Designing an antibody Fv against a 4Fe-4S ferredoxin from Thermoproteota

This site on the ferredoxin asks a binder to handle both kinds of charge at once. A helical stretch rich in glutamate lies beside strands and loops bearing arginines and more glutamates, with a few hydrophobic side chains among them. Covering such a surface displaces water from charged groups, which then need other partners. All structures and binding effects described here come from computation rather than experiment.

The target sequence, which may be one domain of the protein, is: MTCEHFHAYKRLTETNVASKLMRETRRVLIYGACVRDEYPEIYESFSQGRTPLAVCLESEHFNVVALKVASMFARVNLEEVVVLTVDGSPHCVGLHHAVEEAAKVSGKDVMIRHVVIEEGSPIEVSNQAVKTARYLSRVERLMKKNL

The starting Fv is: VH: QVQLQESGPGLVKPSETLSLTCTVSGGSISEPYAAWGWIRQPPGKGLEWIGSIFFNGTAYYNPSLKSRVTISVDTSKNQFSLKMNSMTAADTAVYYCARRDFGRSESSGNRLVWVFDYWGQGTLVTVSS VL: QSALTQPPSVSGAPGQRVAISCTGSSANSKYGYHVHWYQQLPRTAPKLLIYGNSDRESGVPDRFSGSQSGTSASLVITGLQPEDEADYFCQSNKSYHIRSVFGTGTKVTVL

Here is the predicted structure of the unmutated complex.
């Protein structure tokens, strides 16, 4: 998975959250840059009616990304955040978690939707699935139940 | 509830350009995830997808028709339009506009799949001299 | 352009079972295609019936069911009713592609 065109996209970490654009923004798409490179039709669909902000955790430090997400939740009057990643990326679970944590820390009531792309198919996943994914013991127990 | 209504001429001369407009009511053309499509049905025959457009102007077309079709959107009027050049008798059909949206398929593990969930009534376009 | 083949017609008496096939490479789930079904009553616009191969749209009776296997999808109507007399179309697309292919259509006649 590559972020070949990441530099050409509007990037989360380089976005001024105090800008006029962001003050007027109510809906945001946070997406892995590889989504737009590999699945442009999926990207196009999810970017409609939202401010799309690209992330590449292969080229960006996670702490800077997570801090910027938290800053955005604190300073922008958001109604909805959609997180869109390619499933199986080492970093995609971390991004989904960072958005959930930013919402919790801010105390704001924002609708969060998590979408992962598995073999070209977008799949909506619950916040419970995102939470479970960080607990390897829970995942192990779920795998054993299905055996 | 979203409603769609086609408008335009019912008769077009051969070689001329068809121009149709779909007016969306009860909802916004800029609704998230949605795309807006044109489908036609020749008399007594099946359905053929012509193309679809997102409200930002990005359009996708049936490859067999792409050379003579243009779809456009006017968000200020909550409308989208079809132009089809070089009409022939084979293009006589009922023309439908429709909304496309993701359906969430629980049976496939919450996969999001494109469906045409709202349709206009259709308008018959006859190509005749 | 239709790349999906359906039988031109099927018929059954009230209470019987009818099945409609939808066949072609664009119905192959191995390549990420999903099949949807539309009902078109006489002189009306098509209406979404089944999507994602087997999910019923809201308000659709459970006597309508869909399935997919290999290069073929199927719509089954059990307990056939007079109001089920209509044309039925399959439609497919890959979940990441907006391009769509419709089937040739099947007329269901209730005897």
């Amino acid at each position: 998975m590559t972020c070949e065109h990441f530099h050409a996209y509007k990037r989360l970490t380089e976005t001024n959250v105090a800008s006029k654009l962001m003050r007027e923004t109510r809906r945001v798409l946070i997406y892995g840059a590889c989504v737009r490179d590999e699945y442009p039709e999926i990207y196009e669909s999810f970017s409609q009616g939202r401010t799309p902000l690209a992330v590449c955790l292969e080229s960006e430090h996670f702490n800077v990304v997570a801090l910027k997400v938290a800053s955005m939740f604190a300073r922008v009057n958001l109604e909805e955040v959609v997180v869109l990643t390619v499933d199986g990326s080492p970093h995609c679970v971390g991004l989904h978690h960072a958005v959930e944590e930013a919402a919790k820390v801010s105390g704001k009531d924002v609708m969060i939707r998590h979408v992962v792309i598995e073999e070209g198919s977008p799949i909506e996943v619950s916040n419970q699935a995102v939470k479970t994914a960080r607990y390897l013991s829970r995942v192990e127990r779920l795998m054993k139940k299905n055996l | 509830q979203v409603q769609l209504q086609e408008s335009g001429p019912g008769l077009v001369k051969p070689s001329e350009t068809l121009s149709l407009t779909c007016t969306v009511s009860g909802g916004s053309i800029s609704e998230p995830y949605a795309a807006w499509g044109w489908i036609r049905q020749p008399p007594g025959k099946g359905l053929e997808w012509i193309g679809s457009i997102f409200f930002n102007g990005t359009a996708y077309y049936n490859p067999s028709l792409k050379s003579r079709v243009t779809i456009s959107v006017d968000t200020s009027k909550n409308q989208f339009s079809l132009k089809m050049n070089s009409m022939t008798a084979a293009d006589t059909a009922v023309y439908y506009c429709a909304r496309r949206d993701f359906g969430r398929s629980e049976s496939s593990g919450n996969r999001l799949v494109w469906v045409f969930d709202y349709w206009g009534q259709g308008t018959l376009v006859t190509v005749s001299s | 352009q239709s790349a999906l083949t359906q039988p031109p017609s099927v018929s059954g008496a009230p209470g019987q079972r009818v099945a409609i096939s939808c066949t072609g490479s664009s119905a192959n789930s191995k390549y990420g295609y999903h099949v949807h079904w539309y009902q078109q009553l006489p002189r009306t616009a098509p209406k979404l019936l089944i999507y994602g191969n087997s999910d019923r749209e809201s308000g659709v009776p459970d006597r309508f069911s869909g399935s997919q296997s290999g290069t073929s999808a199927s719509l089954v109507i059990t307990g056939l009713q007079p109001e089920d007399e209509a044309d039925y179309f399959c439609q497919s697309n890959k979940s990441y592609h907006i391009r769509s292919v419709f089937g040739t259509g099947t007329k269901v006649t209730v005897l």

Numbering runs sequentially along each chain, without an antibody numbering scheme. Binder residues are marked VH or VL, and unmarked residues belong to the target. At the outset, CDR-H2 and CDR-L3 lie against the helix around E41 and S45, CDR-H1 reaches R50 and R113, and CDR-H3 pairs its backbone with the strand at P122 and E124.

The first design, VH F54Y + Y60R + W114I, is predicted to bind more tightly than the starting Fv and becomes the parent sequence. In CDR-H2, VH R60 trades the tyrosine's packing on E41 for a salt bridge with E44, a natural fit for an acidic helix. VH Y54 keeps the phenylalanine's contacts with E44 and Q48 but leaves S45, and VH I114 gives up the tryptophan's contact with S45. The salt bridge is a plausible source of the gain, though no mutation is tested alone.

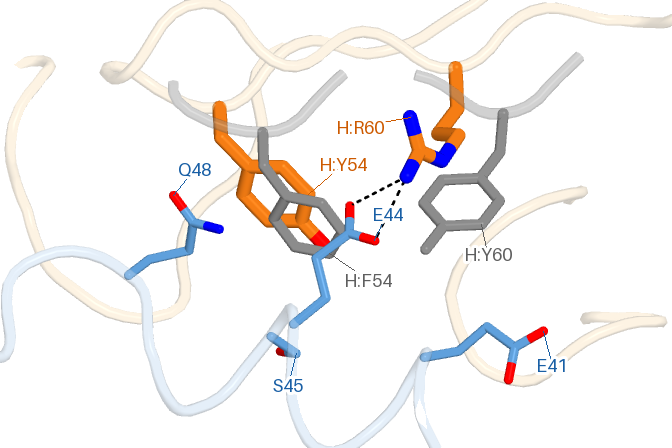
VH F54Y and Y60R near target E41, E44, S45 and Q48, with old side chains gray, new ones orange and target residues blue. Here and below, any dashes link polar atoms that lie close in one sampled model; the description keeps to bonds found in a majority of the models.

VH Y54I is predicted to bind far more weakly and is dropped. The tyrosine rests on E44 and Q48, whereas the isoleucine variant cannot be placed on the target with confidence. A broad, flat ring may support this loop in a way that a branched side chain cannot, but there are no reliable new contacts to check.

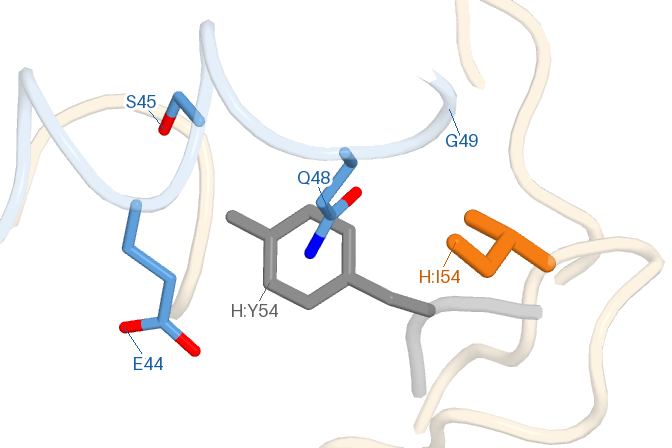
VH Y54I with target E44, S45, Q48 and G49.

With VH Y33E, predicted binding is tighter, and the mutation joins the parent sequence. This CDR-H1 tyrosine hydrogen-bonds to R50 and R113. Glutamate forms salt bridges with both and still packs against F46 and R50. Since nothing else is mutated, the likely lesson is that two neighboring arginines prefer a full negative charge to a neutral hydroxyl.

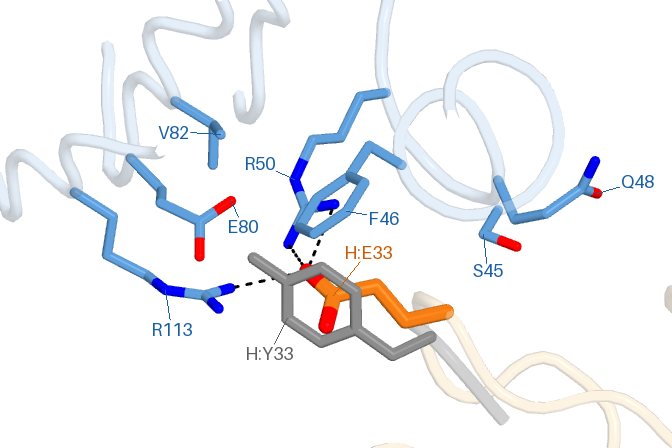
VH Y33E among target residues including F46, R50 and R113.

VL H97R leaves predicted binding about the same and is not kept. The CDR-L3 histidine packs on E41 and hydrogen-bonds to its backbone and to S45. Arginine retains only the packing, while VL I98 gains a backbone hydrogen bond to E41. No salt bridge forms, so a positive charge near a glutamate is apparently not enough.

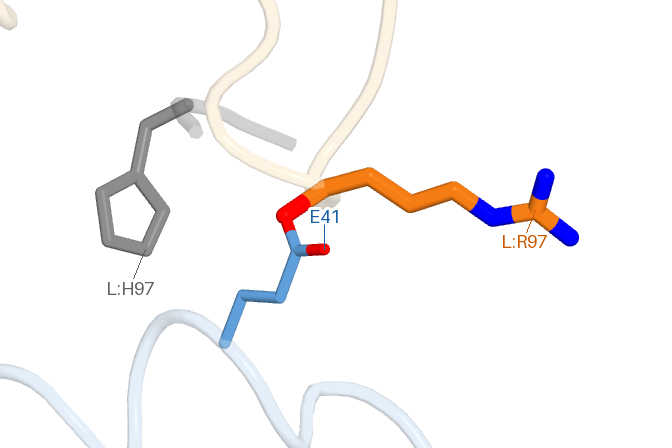
VL H97R beside target E41, with the old binder laid onto the new pose.

The CDR-H3 combination VH G109M + N110H + L112W is predicted to bind much more weakly and is set aside. VH M109 stays as peripheral as the glycine, and the backbone bonds to E124 and P122 survive. The tryptophan, however, exchanges the leucine's contacts with V115 and E124 for R113. VH E33 loses its packing on F46 and R50, although it gains a salt bridge to R27. Crowding by the larger ring is one possible cause.

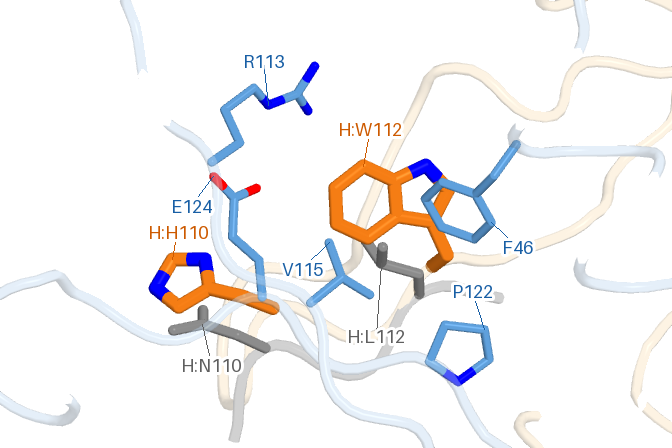
VH L112W and N110H with target F46, R113, V115, P122 and E124.

For VH F102I + N110H + VL Y31Q, the prediction is weaker binding, so the parent sequence stands. Isoleucine only grazes S45 and F46, where the CDR-H3 phenylalanine packs, and VH H110 keeps the backbone bond to E124. In CDR-L1, VL Q31 comes closer than the tyrosine, touching G120 and making a backbone hydrogen bond to S121. These additions do not rescue the design, and the loss cannot be assigned to one mutation.

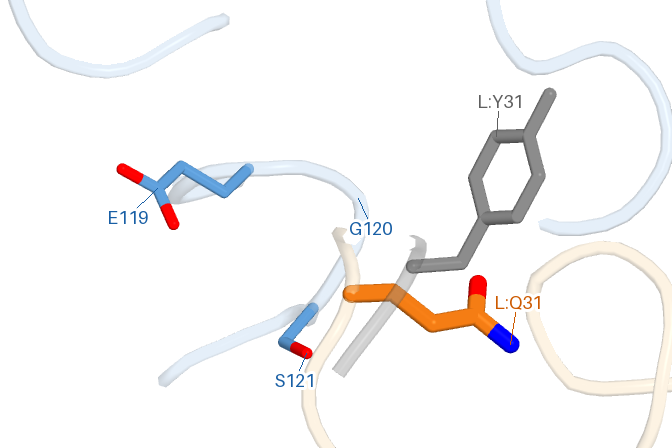
VL Y31Q beside target E119, G120 and S121.

VH T58V + VL G32P is predicted to bind more tightly, and both mutations are carried forward. The threonine by now only brushes E44, while valine packs on Q48. Proline rests on G120, where glycine has no lasting contact. Its neighbors engage too, with VL K30 forming a salt bridge to E41 and VL Y31 packing on G120. Proline restricts the backbone and may hold CDR-L1 in a useful shape, though valine could share the credit.

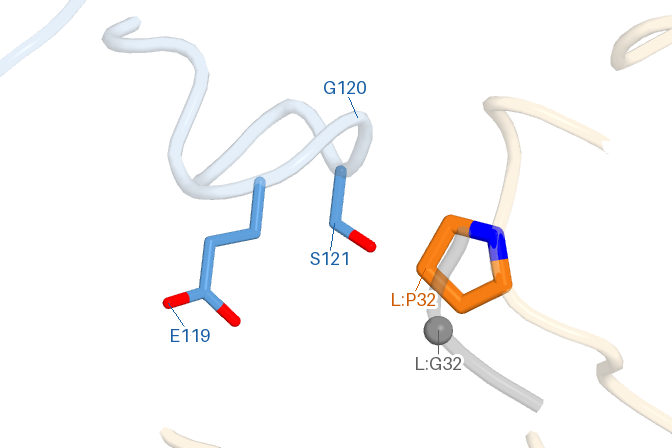
VL G32P next to target E119, G120 and S121.

VH Y54H + N110D + VL I98L is expected to bind far more weakly and is discarded. The Fv adopts a different pose. Position VH 54 moves from Q48 to P40, and VH D110 abandons the backbone pairing with E124 for F46 and a salt bridge to R113. VL L98 packs on E41 as the isoleucine does. The new salt bridge thus accompanies a less favorable arrangement overall.

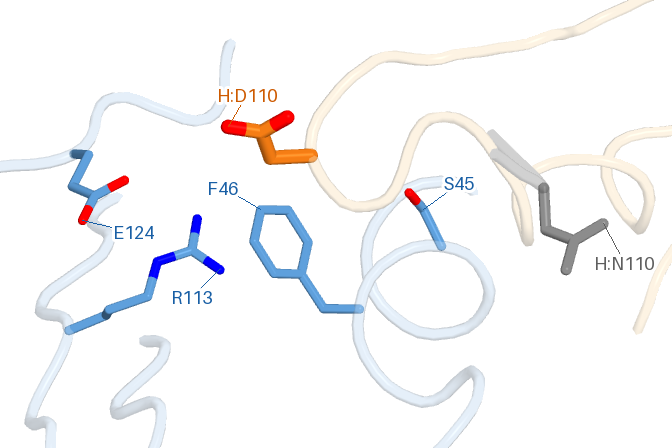
VH N110D with target S45, F46, R113 and E124, the old binder laid onto the new pose.

Predicted binding for VH P32Q + F102Y is much weaker, and neither mutation is retained. Glutamine keeps the proline's contact with R27 and adds a hydrogen bond to R50. Tyrosine keeps F46, reaches P122 and hydrogen-bonds to S45. Elsewhere, VH R104 loses its salt bridge to E124 and VH E33 its packing on R50. Those losses, or a more flexible CDR-H1, may outweigh the local gains.

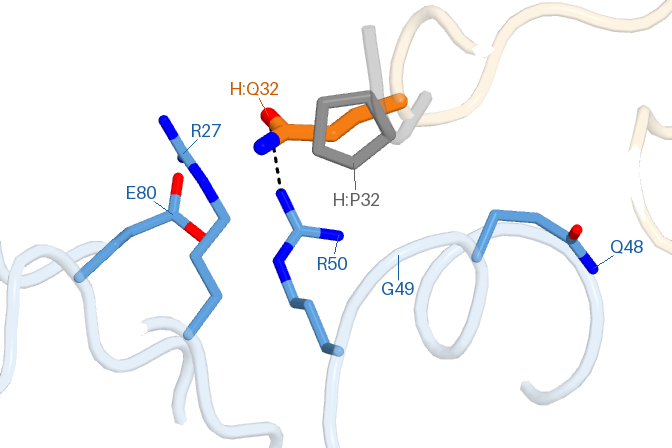
VH P32Q near target residues including R27 and R50.

VH R60F + F102W + VL H97R is predicted to bind more weakly and is not adopted. VH F60 packs on E41 in place of the salt bridge to E44. VL R97 has no stable contact, whereas the histidine now hydrogen-bonds to E44 and the E41 backbone. Tryptophan adds S45 and P122 to the contact with F46, but the bridge from VH R104 to E124 goes. Extra packing seems a poor exchange for these polar partners.

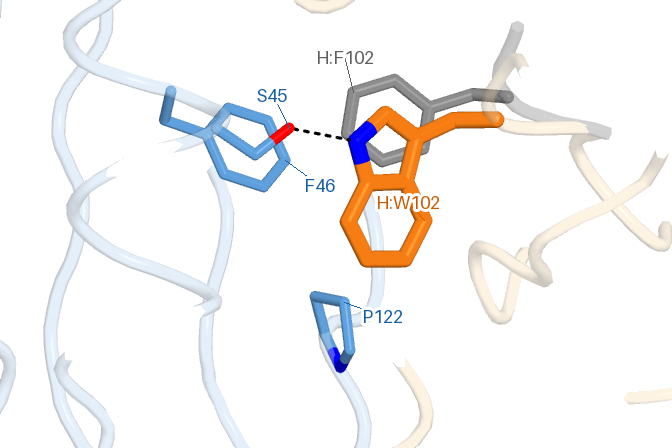
VH F102W with target S45, F46 and P122.

VH F102V has essentially unchanged predicted binding, and the parent sequence keeps its phenylalanine. Valine loses contact with F46, and the salt bridges from VH R104 and VL K30 disappear, while VL Y96 picks up S45. The contacts do not explain why this costs so little. The result suggests that the ring is dispensable, and warns against blaming a loss on any one missing salt bridge.

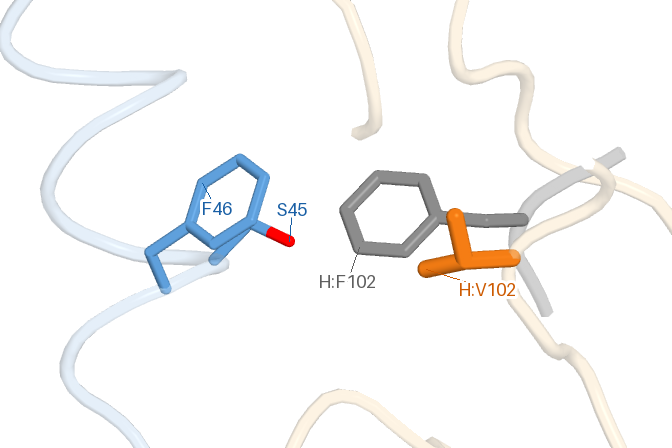
VH F102V beside target S45 and F46.

VH Y54S + VL Y31F is predicted to bind far more weakly and goes no further. Serine still touches Q48, but the phenylalanine loses all the tyrosine's contacts: packing on Y39, E41, I42 and G120, and a hydrogen bond to E41. VL K30 also lets go of E38, Y39 and E41. The hydroxyl may anchor CDR-L1, although removing the VH 54 ring could be damaging by itself.

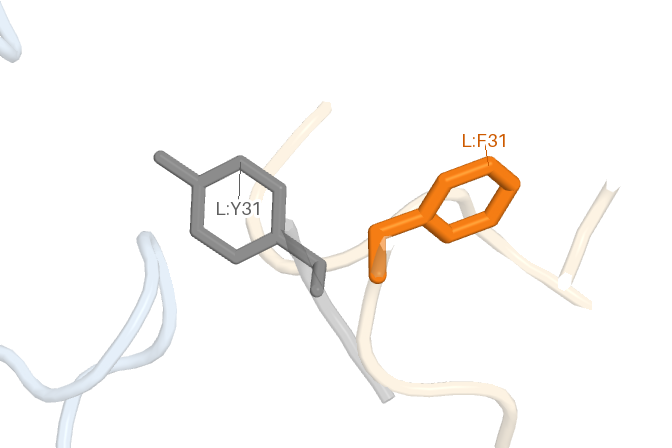
VL Y31F, with the old binder laid onto the new pose and no target residue near enough to draw.

With VH R104L, predicted binding is again far weaker, and the arginine stays. It forms a salt bridge with E124 despite lying near the like-charged R113, whereas leucine hardly reaches E124. VL K30 also loses its contacts. Since other designs lose this bridge at less cost, the arginine's length and polarity may also help seat CDR-H3.

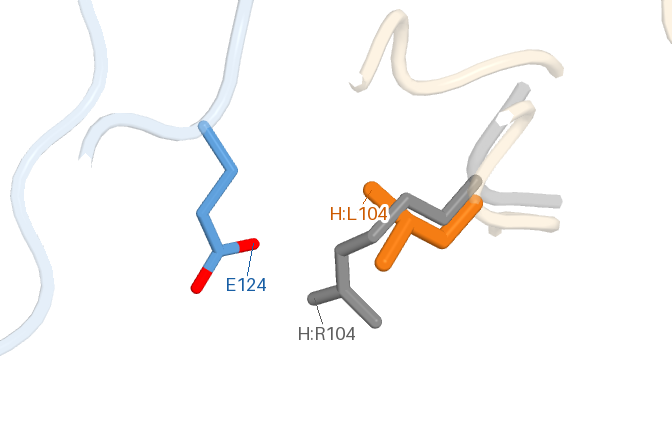
VH R104L beside target E124.

VH V58Y is predicted to bind about as tightly as the parent sequence and is passed over. Tyrosine keeps the valine's packing on Q48 and adds packing and a hydrogen bond to E44. VL H97 loses its own hydrogen bond to E44, so the glutamate may simply be swapping partners.

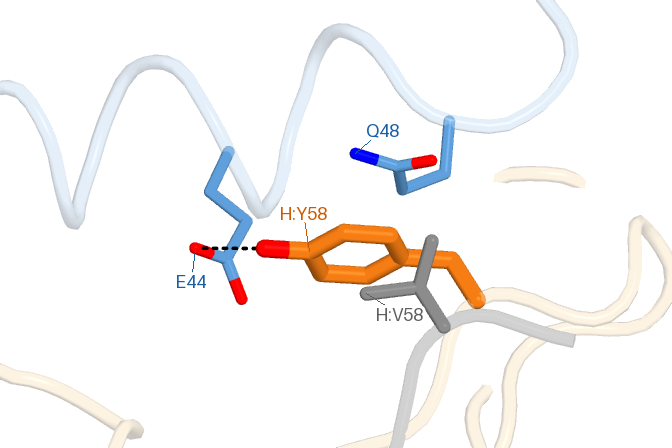
VH V58Y with target E44 and Q48.

VH F55Y makes no appreciable difference to predicted binding and is not kept. Both CDR-H2 rings lie against G49, and the added hydroxyl finds no partner on the target.

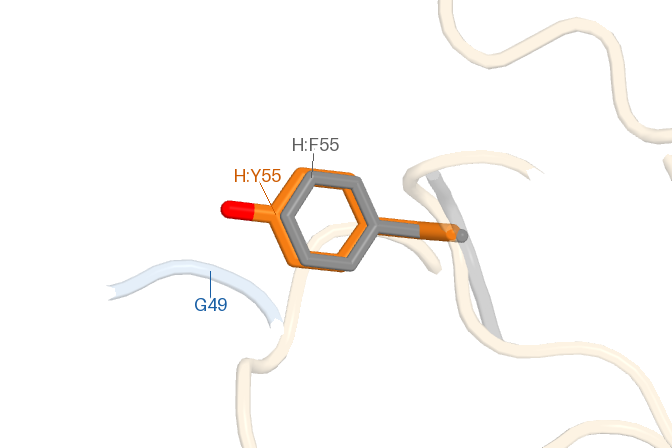
VH F55Y against target G49.

The best design overall carries VH Y33E + F54Y + T58V + Y60R + W114I + VL G32P. It is predicted to bind far more tightly than the starting Fv, with a confidently modelled interface.

Its sequence is: VH: QVQLQESGPGLVKPSETLSLTCTVSGGSISEPEAAWGWIRQPPGKGLEWIGSIYFNGVARYNPSLKSRVTISVDTSKNQFSLKMNSMTAADTAVYYCARRDFGRSESSGNRLVIVFDYWGQGTLVTVSS VL: QSALTQPPSVSGAPGQRVAISCTGSSANSKYPYHVHWYQQLPRTAPKLLIYGNSDRESGVPDRFSGSQSGTSASLVITGLQPEDEADYFCQSNKSYHIRSVFGTGTKVTVL

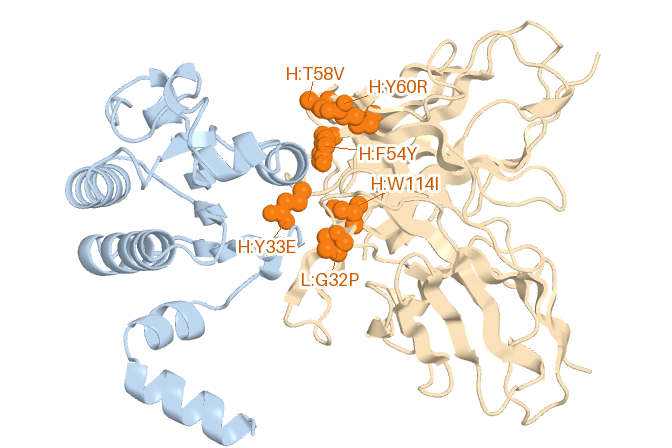
The whole final complex, with the target pale blue, the binder pale orange and side chains that differ from the start as orange spheres.

The predictions favor a binder that matches this target's charges locally: glutamate at VH 33 for R50 and R113, and arginine at VH 104 for E124, each supported by a single mutation. Arginine at VH 60 for E44 has support from combinations only, and the bridge from VH R111 to E118 is untested. Around these, they favor tyrosine at VH 54 against Q48, leucine at VH 112 against F46 and V115, and CDR-H3 backbone pairing with P122 and E124. Lysine, tyrosine and proline at VL 30 to 32 cover E41 and G120. VH 55, VH 58, VH 102 and VL 97 each tolerate a substitution without predicted gain. The changes to avoid are a small or aliphatic residue at VH 54, leucine at VH 104 and, less certainly, extra bulk in CDR-H3 or new contacts that displace established polar ones.